Designing a nanobody against a PadR family regulator

The target is a PadR family transcriptional regulator from Acidobacteriota.

Target sequence: MEPLSEAVLFILLSLAEQPRHGYSILKDVEEMSAGRVLLSTGTLYGALRRLLEDRWIERVKQQDTTRGKVAYRLTGSGLTRVQHEMERMKHITRLARVRVAAKEA

Starting nanobody, numbered sequentially along the chain: EVQLQASGGGLVQPGGSLRLSCAASGITVSSAFMSWYRQAPGKQREVVATITDDGVVMYQDSVEGRFTISRDMAKNTVYLQMNSLKPEDTAVYFCNAEITGGDPVQYWGQGTQVTVSS

This is the structural model for those sequences.
């Protein structure tokens, strides 16, 4: 299992909070990253398409007045994938603290 | 060679309407993610609306319900219908095509000015 990219991780975190349309995802990712992650629409939709294929997210089944407008939400398997990534980051952080403390000593 | 020709801008009163057109050559509009961006003076360029290669649309919250993105495959053209225009919609509007996959490539059209003023 390859690590999640920073952009993909933020997209999944955005959808963990609530279902969102694509524009709302872009704005939330920008806000969460303090402006460091700015997604193009192609990068966003490329990621969403892949996340749909992996079944980590799903389209919201709602009465939409336009057939082309889509909202997304995190699935149970998507949540599991995020949690796995969190455990990887916890491990890396623990290791980094040990190595940085040794250098400072 | 990909070219995007944006047109249809102008001066309108608040509440008015405009239709922007983006004629594409060198690329088929259904094979790319087609977007309209806008840039107001002193602000960063921001996405307004996108239509994906398979027809999924996205709108900025501030234009939802007022703007409609569409495309005409026979004319290889993307449109932005802008209704109920507000002074805050004043900006230069740009057409964008993004080819996804491998190394993403973006193409930009020339801007067309939209001014909403009483």
């Amino acid at each position: 299992m390859e690590p999640l990219s920073e952009a993909v991780l933020f997209i999944l975190l955005s959808l963990a909070e609530q279902p969102r349309h694509g524009y709302s995802i872009l704005k939330d990712v920008e806000e969460m990253s303090a402006g460091r992650v700015l997604l193009s629409t192609g990068t966003l939709y490329g990621a969403l398409r892949r996340l749909l294929e992996d079944r980590w997210i799903e389209r919201v089944k709602q009465q939409d007045t336009t057939r082309g407008k889509v909202a997304y939400r995190l699935t149970g398997s998507g949540l599991t994938r995020v949690q796995h990534e969190m455990e990887r980051m916890k491990h890396i952080t623990r290791l980094a603290r040990v190595r940085v403390a040794a250098k400072e000593a | 060679e990909v070219q995007l020709q944006a047109s249809g801008g102008g001066l309108v009163q608040p509440g008015g309407s405009l239709r922007l057109s983006c004629a594409a050559s060198g690329i088929t509009v259904s094979s790319a993610f087609m977007s309209w961006y806008r840039q107001a003076p002193g602000k960063q360029r921001e996405v307004v609306a996108t239509i994906t290669d398979d027809g999924v649309v996205m709108y900025q919250d501030s234009v939802e319900g007022r703007f409609t993105i569409s495309r005409d495959m026979a004319k290889n053209t993307v449109y932005l219908q802008m209704n109920s225009l507000k002074p805050e919609d004043t900006a230069v509007y740009f057409c964008n095509a993004e080819i996804t996959g491998g190394d993403p490539v973006q193409y930009w059209g020339q801007g067309t000015q939209v001014t909403v003023s009483s």

Every structure and binding effect described here comes from a computer prediction, with nothing measured.

What do V57T in the nanobody's CDR2 and E98Q in its CDR3 do? Computed binding goes down. One mutation adds a hydroxyl and the other removes a charge, but neither the start nor this variant is placed reliably on the target, so contacts cannot explain it.

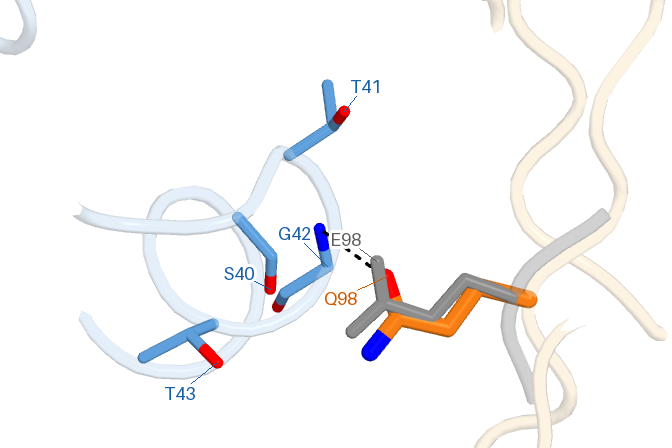
E98Q beside target S40, T41, G42 and T43, with the old side chain gray, the new one orange and target residues blue. Each close-up shows one of several predicted models, with close polar atoms joined by dashes; a bond that most other predictions lack is treated as absent in the text.

How about S35Y in CDR1 with V56L in CDR2? This pair also lowers computed binding. Both side chains grow, and the binding position remains uncertain.

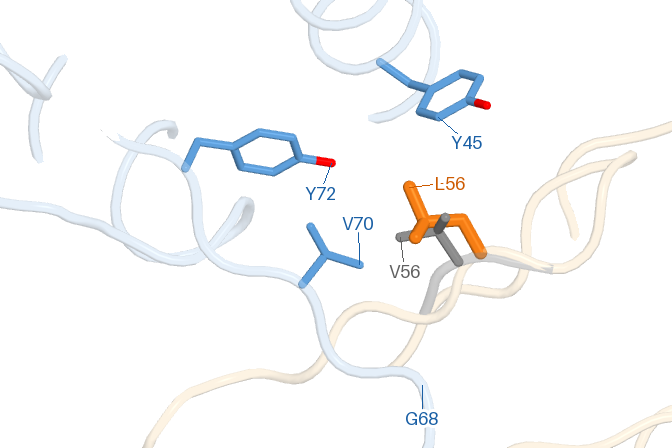
V56L with target Y45, G68, V70 and Y72.

What happens with T52L and D54E, both in CDR2? Computed binding falls. A greasier side chain and a longer acid still leave no dependable complex to interpret.

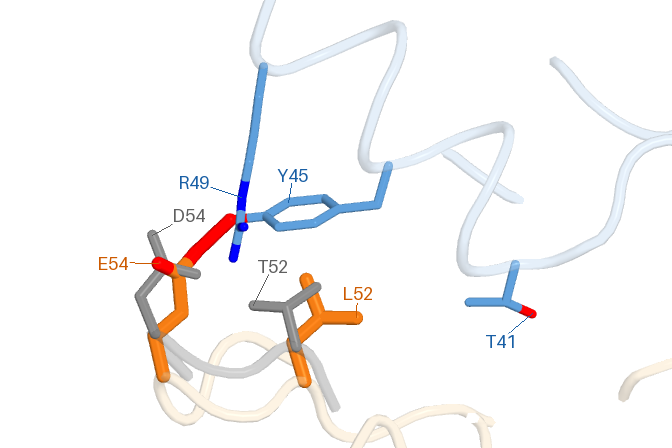
T52L and D54E with target T41, Y45 and R49.

And F33W in CDR1 with V57I? Computed binding drops. The extra hydrophobic bulk does not settle the nanobody's placement, so the start remains the best design so far.

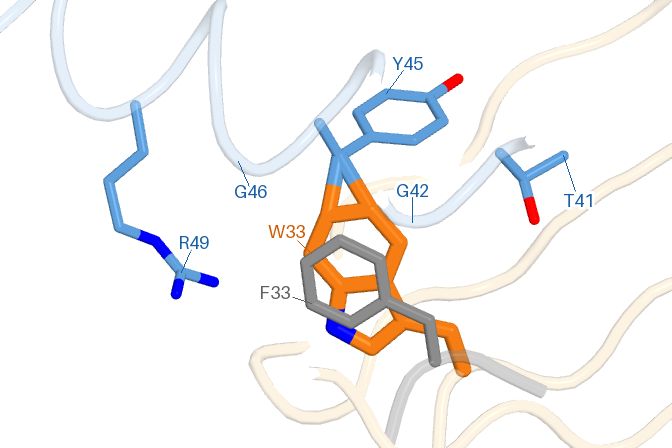
F33W with target T41, G42, Y45 and R49.

What comes of T50S and Y59L in CDR2? Computed binding goes up sharply, and both mutations are kept. The nanobody now has a credible position, with S50 resting against target T41 and L59 grazing target Y23 and T66. Both side chains are smaller than before, which may let the surfaces meet, though their effects cannot be separated.

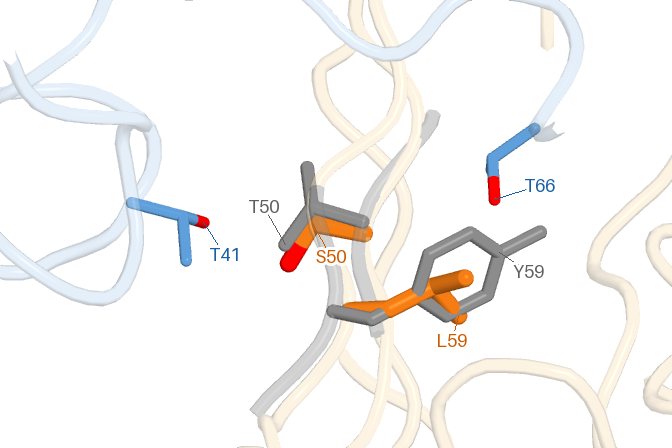
T50S and Y59L with target T41 and T66.

How does the new design respond to S50T and D54E? Computed binding goes down. T50 lies against target T41, as serine did. E54 keeps the aspartate's salt bridge to target R49, adds one to target R59 and hydrogen bonds to target Y45. Meanwhile, the nanobody's F33 shifts from target R49 to T41, and its E98 stops packing against target G42. A richer network at one residue need not improve the whole interface.

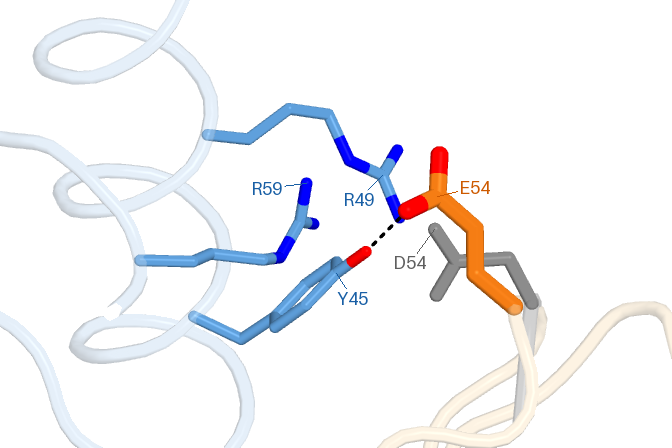
D54E with target Y45, R49 and R59.

What about T52F with V57I? Computed binding rises, and this becomes the best design so far. Threonine 52 packed against target Y45, while the broader phenylalanine ring covers T41 as well. I57 retains valine's backbone hydrogen bond to target G68 and extends its packing to K69. The nanobody's S50 and D54 also gain hydrogen bonds, to target T41 and Y45 respectively. Some packing is lost elsewhere, but better coverage by either new side chain could explain the gain.

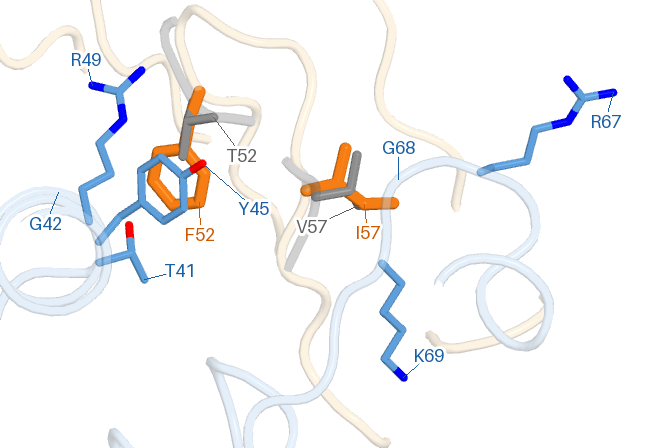
T52F and V57I with target T41, Y45, G68 and K69.

Where do V56Y and the CDR3 mutation Q106L lead? Computed binding falls steeply. V56 had nestled against target Y45 and V70, while Q106 only brushed target S40. Tyrosine may be too large for valine's place, but the variant has no reliable placement in which to check.

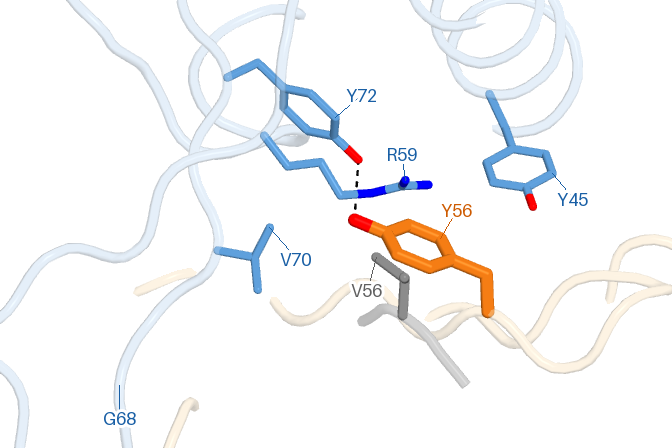
V56Y with target Y45, G68, V70 and Y72.

What does D53E do on its own in CDR2? It lowers computed binding. Either acid forms a salt bridge with target R49, but the nanobody's E98 loses its packing against target G42. The shorter aspartate may hold the same charge pair with a better overall fit.

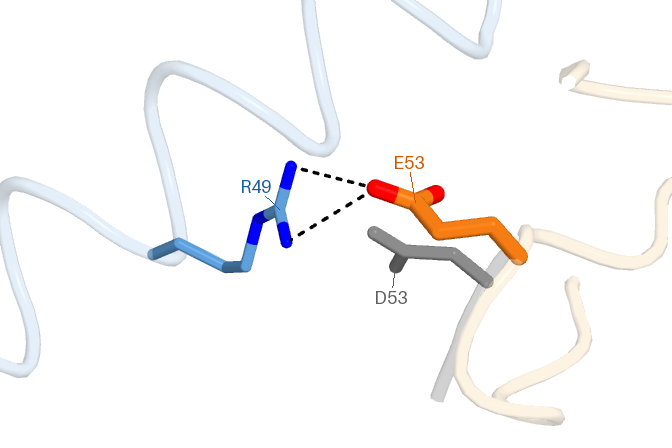
D53E with target R49.

How do D54E and I57M fare together? Computed binding goes down a long way. E54 gives up the aspartate's contacts with target Y45 and R49. M57 keeps the backbone bond to target G68 but no longer packs against K69, perhaps because flexible methionine fills this spot less well than branched isoleucine. The nanobody's V47 and F52 also come away from target T41.

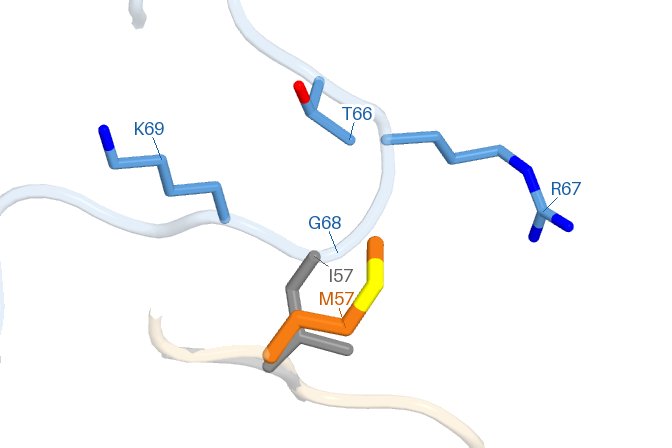
I57M with target T66, R67, G68 and K69.

What follows from S35Q, D54Y and L59V? A large drop in computed binding. S35 had hydrogen bonded to target T41, D54 had engaged target Y45 and R49, and L59 had skimmed target Y23. Added bulk or the lost charge could be responsible, but the new complex is too uncertain to say.

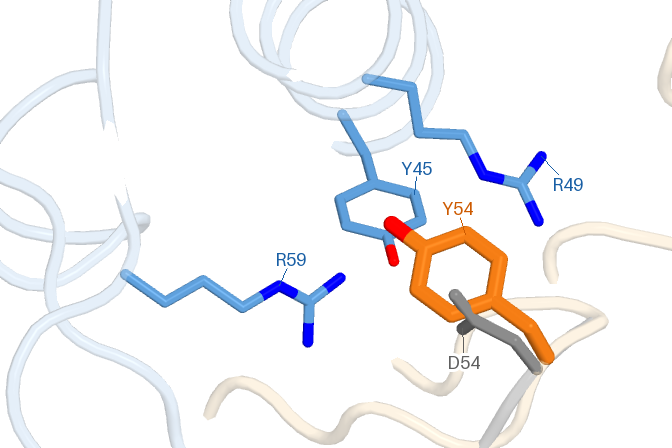
D54Y, laid onto the earlier design's pose, with target Y45, R49 and R59.

What is the effect of S35R with F52Y? Computed binding plunges, and the placement becomes unreliable. Both original residues touched target T41, with F52 also lying against target Y45. A long, charged arginine or an added ring hydroxyl may be hard to accommodate there.

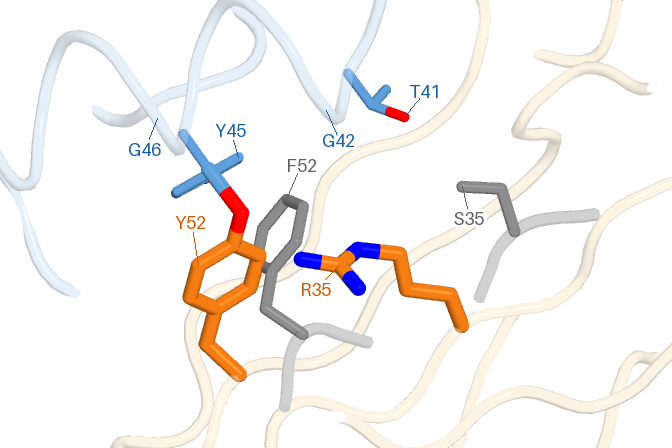
S35R and F52Y with target T41, G42, Y45 and G46.

How about S50M with E98D? Computed binding is far lower, again without a trustworthy complex. S50 had hydrogen bonded to target T41, and E98 to target S40 while packing against G42. Methionine lacks serine's hydroxyl and aspartate has less reach than glutamate, so either could break that anchoring.

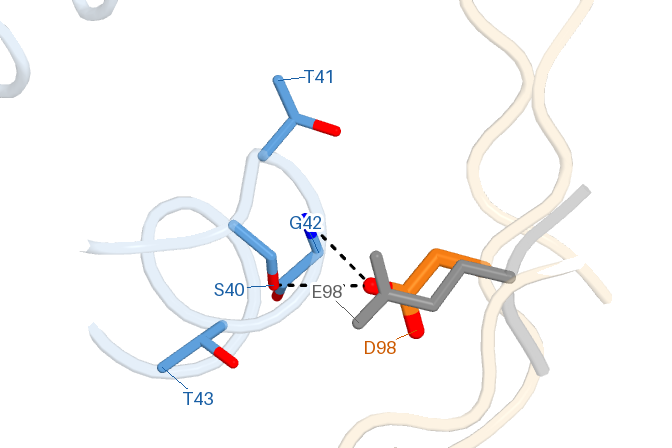
E98D with target S40, T41, G42 and T43.

What does E98S do alone? Computed binding goes down. Serine makes no lasting contact where glutamate reached target S40 and G42, and the nanobody's S35 loses its hydrogen bond to target T41. Glutamate's length and carboxylate together seem to suit this spot.

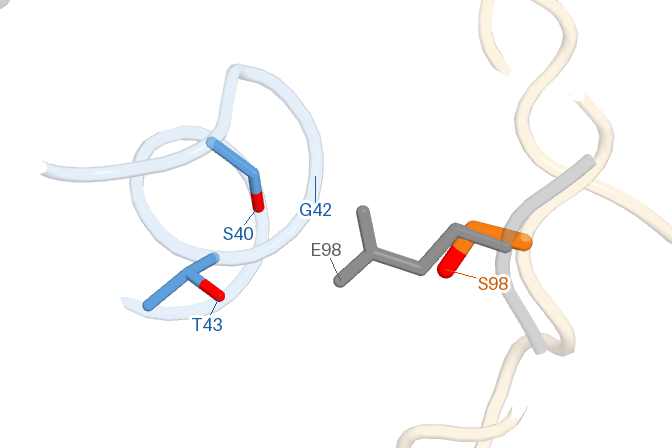
E98S with target S40, G42 and T43.

And D54E by itself? Computed binding goes up, so the mutation is carried forward. E54 only grazes target R59, surrendering the aspartate's salt bridge to target R49 and its contacts with Y45. The neighboring D53 takes over, hydrogen bonding and packing with target Y45, although this handover does not clearly explain the gain. The result does suggest that I57M, alone or in combination, caused the earlier drop when paired with D54E.

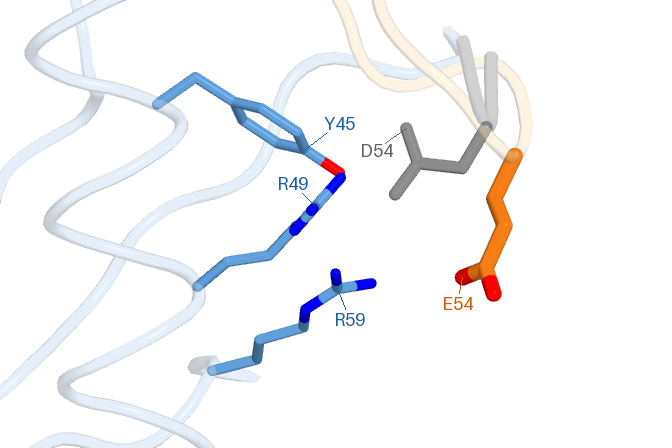
D54E with target Y45, R49 and R59.

What happens with S35G and L59F? Computed binding declines sharply. Glycine loses serine's now light touch on target T41, and F59 merely brushes target Y23 where leucine had packed against T66. The nanobody's I57 lets go of target K69, and its D53 of target Y45, despite new hydrogen bonds elsewhere. An aromatic ring at 59 may fit poorly, as the original tyrosine perhaps did, but glycine's flexibility could also matter.

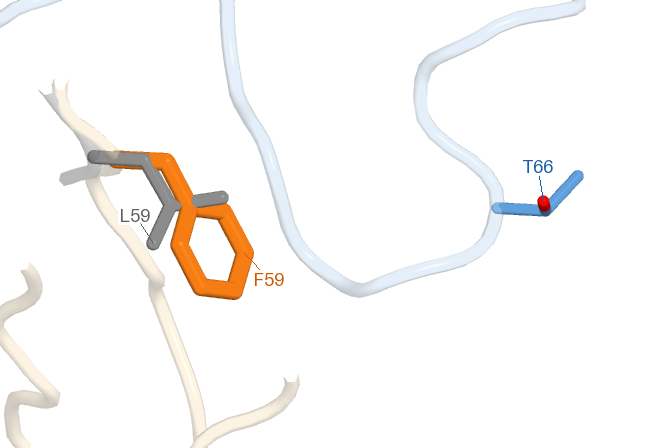
L59F with target T66.

What do F33Y and M34P in CDR1 do alongside P104L in CDR3? Computed binding rises, and all three are kept. Y33 packs against target Y45 as phenylalanine did, while the contact with target G42 passes to the nanobody's F52. Its E98 gains a hydrogen bond to the backbone of target T43, and its D53 leaves target Y45. Positions 34 and 104 have no persistent target contact before or after, so moving prolines might act through loop shape. No single mutation can be credited.

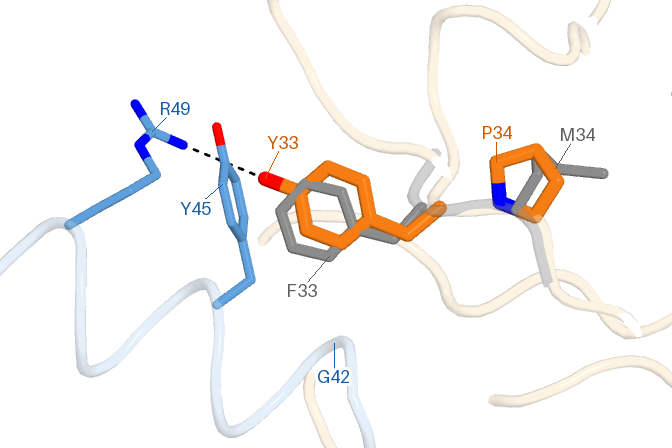
F33Y and M34P with target G42, Y45 and R49.

That variant is the best overall, with a confidently predicted interface and computed binding far above the start. It carries F33Y, M34P, T50S, T52F, D54E, V57I, Y59L and P104L.

Final nanobody: EVQLQASGGGLVQPGGSLRLSCAASGITVSSAYPSWYRQAPGKQREVVASIFDEGVIMLQDSVEGRFTISRDMAKNTVYLQMNSLKPEDTAVYFCNAEITGGDLVQYWGQGTQVTVSS

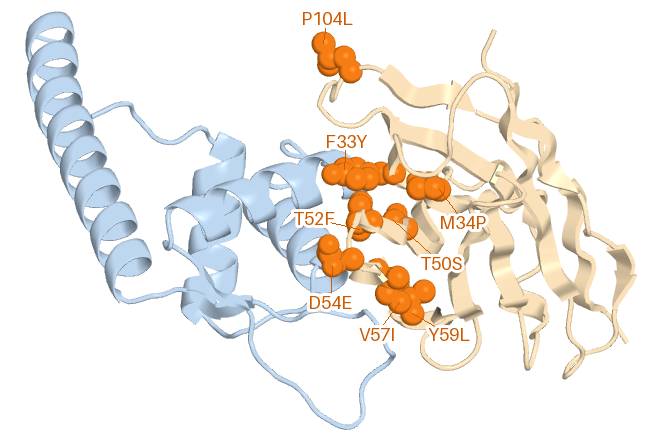
The final complex, with the target pale blue, the nanobody pale orange and side chains that differ from the start as orange spheres.

The predictions favor a binder that covers the target's helical stretch from T41 to Y45, largely with CDR2. Target Y45 gathers the aromatic Y33 and F52 and the hydrophobic V56 and M58. Target T41 takes a hydrogen bond from the small S50 and packing from V47, F52 and M58. On either side, the favored acids have particular lengths: aspartate at binder 53 for target R49, and glutamate at binder 98 for target S40 and the T43 backbone. Glutamate is preferred at binder 54 in the later design, though it makes little contact.

Along the target's T66 to V70 loop, the predictions favor medium aliphatic side chains, with I57 against G68 and K69 and L59 against T66. The nanobody's framework helps too, with E64 forming a salt bridge to target K69, and V47, Q60 and D61 resting on target Y23.

The clearest mutations to avoid are D53E and E98S, each of which lowers computed binding alone. Larger residues at binder 35, 50 and 56, methionine at 57 and aromatic rings at 59 also look unfavorable, although they were only changed alongside other positions.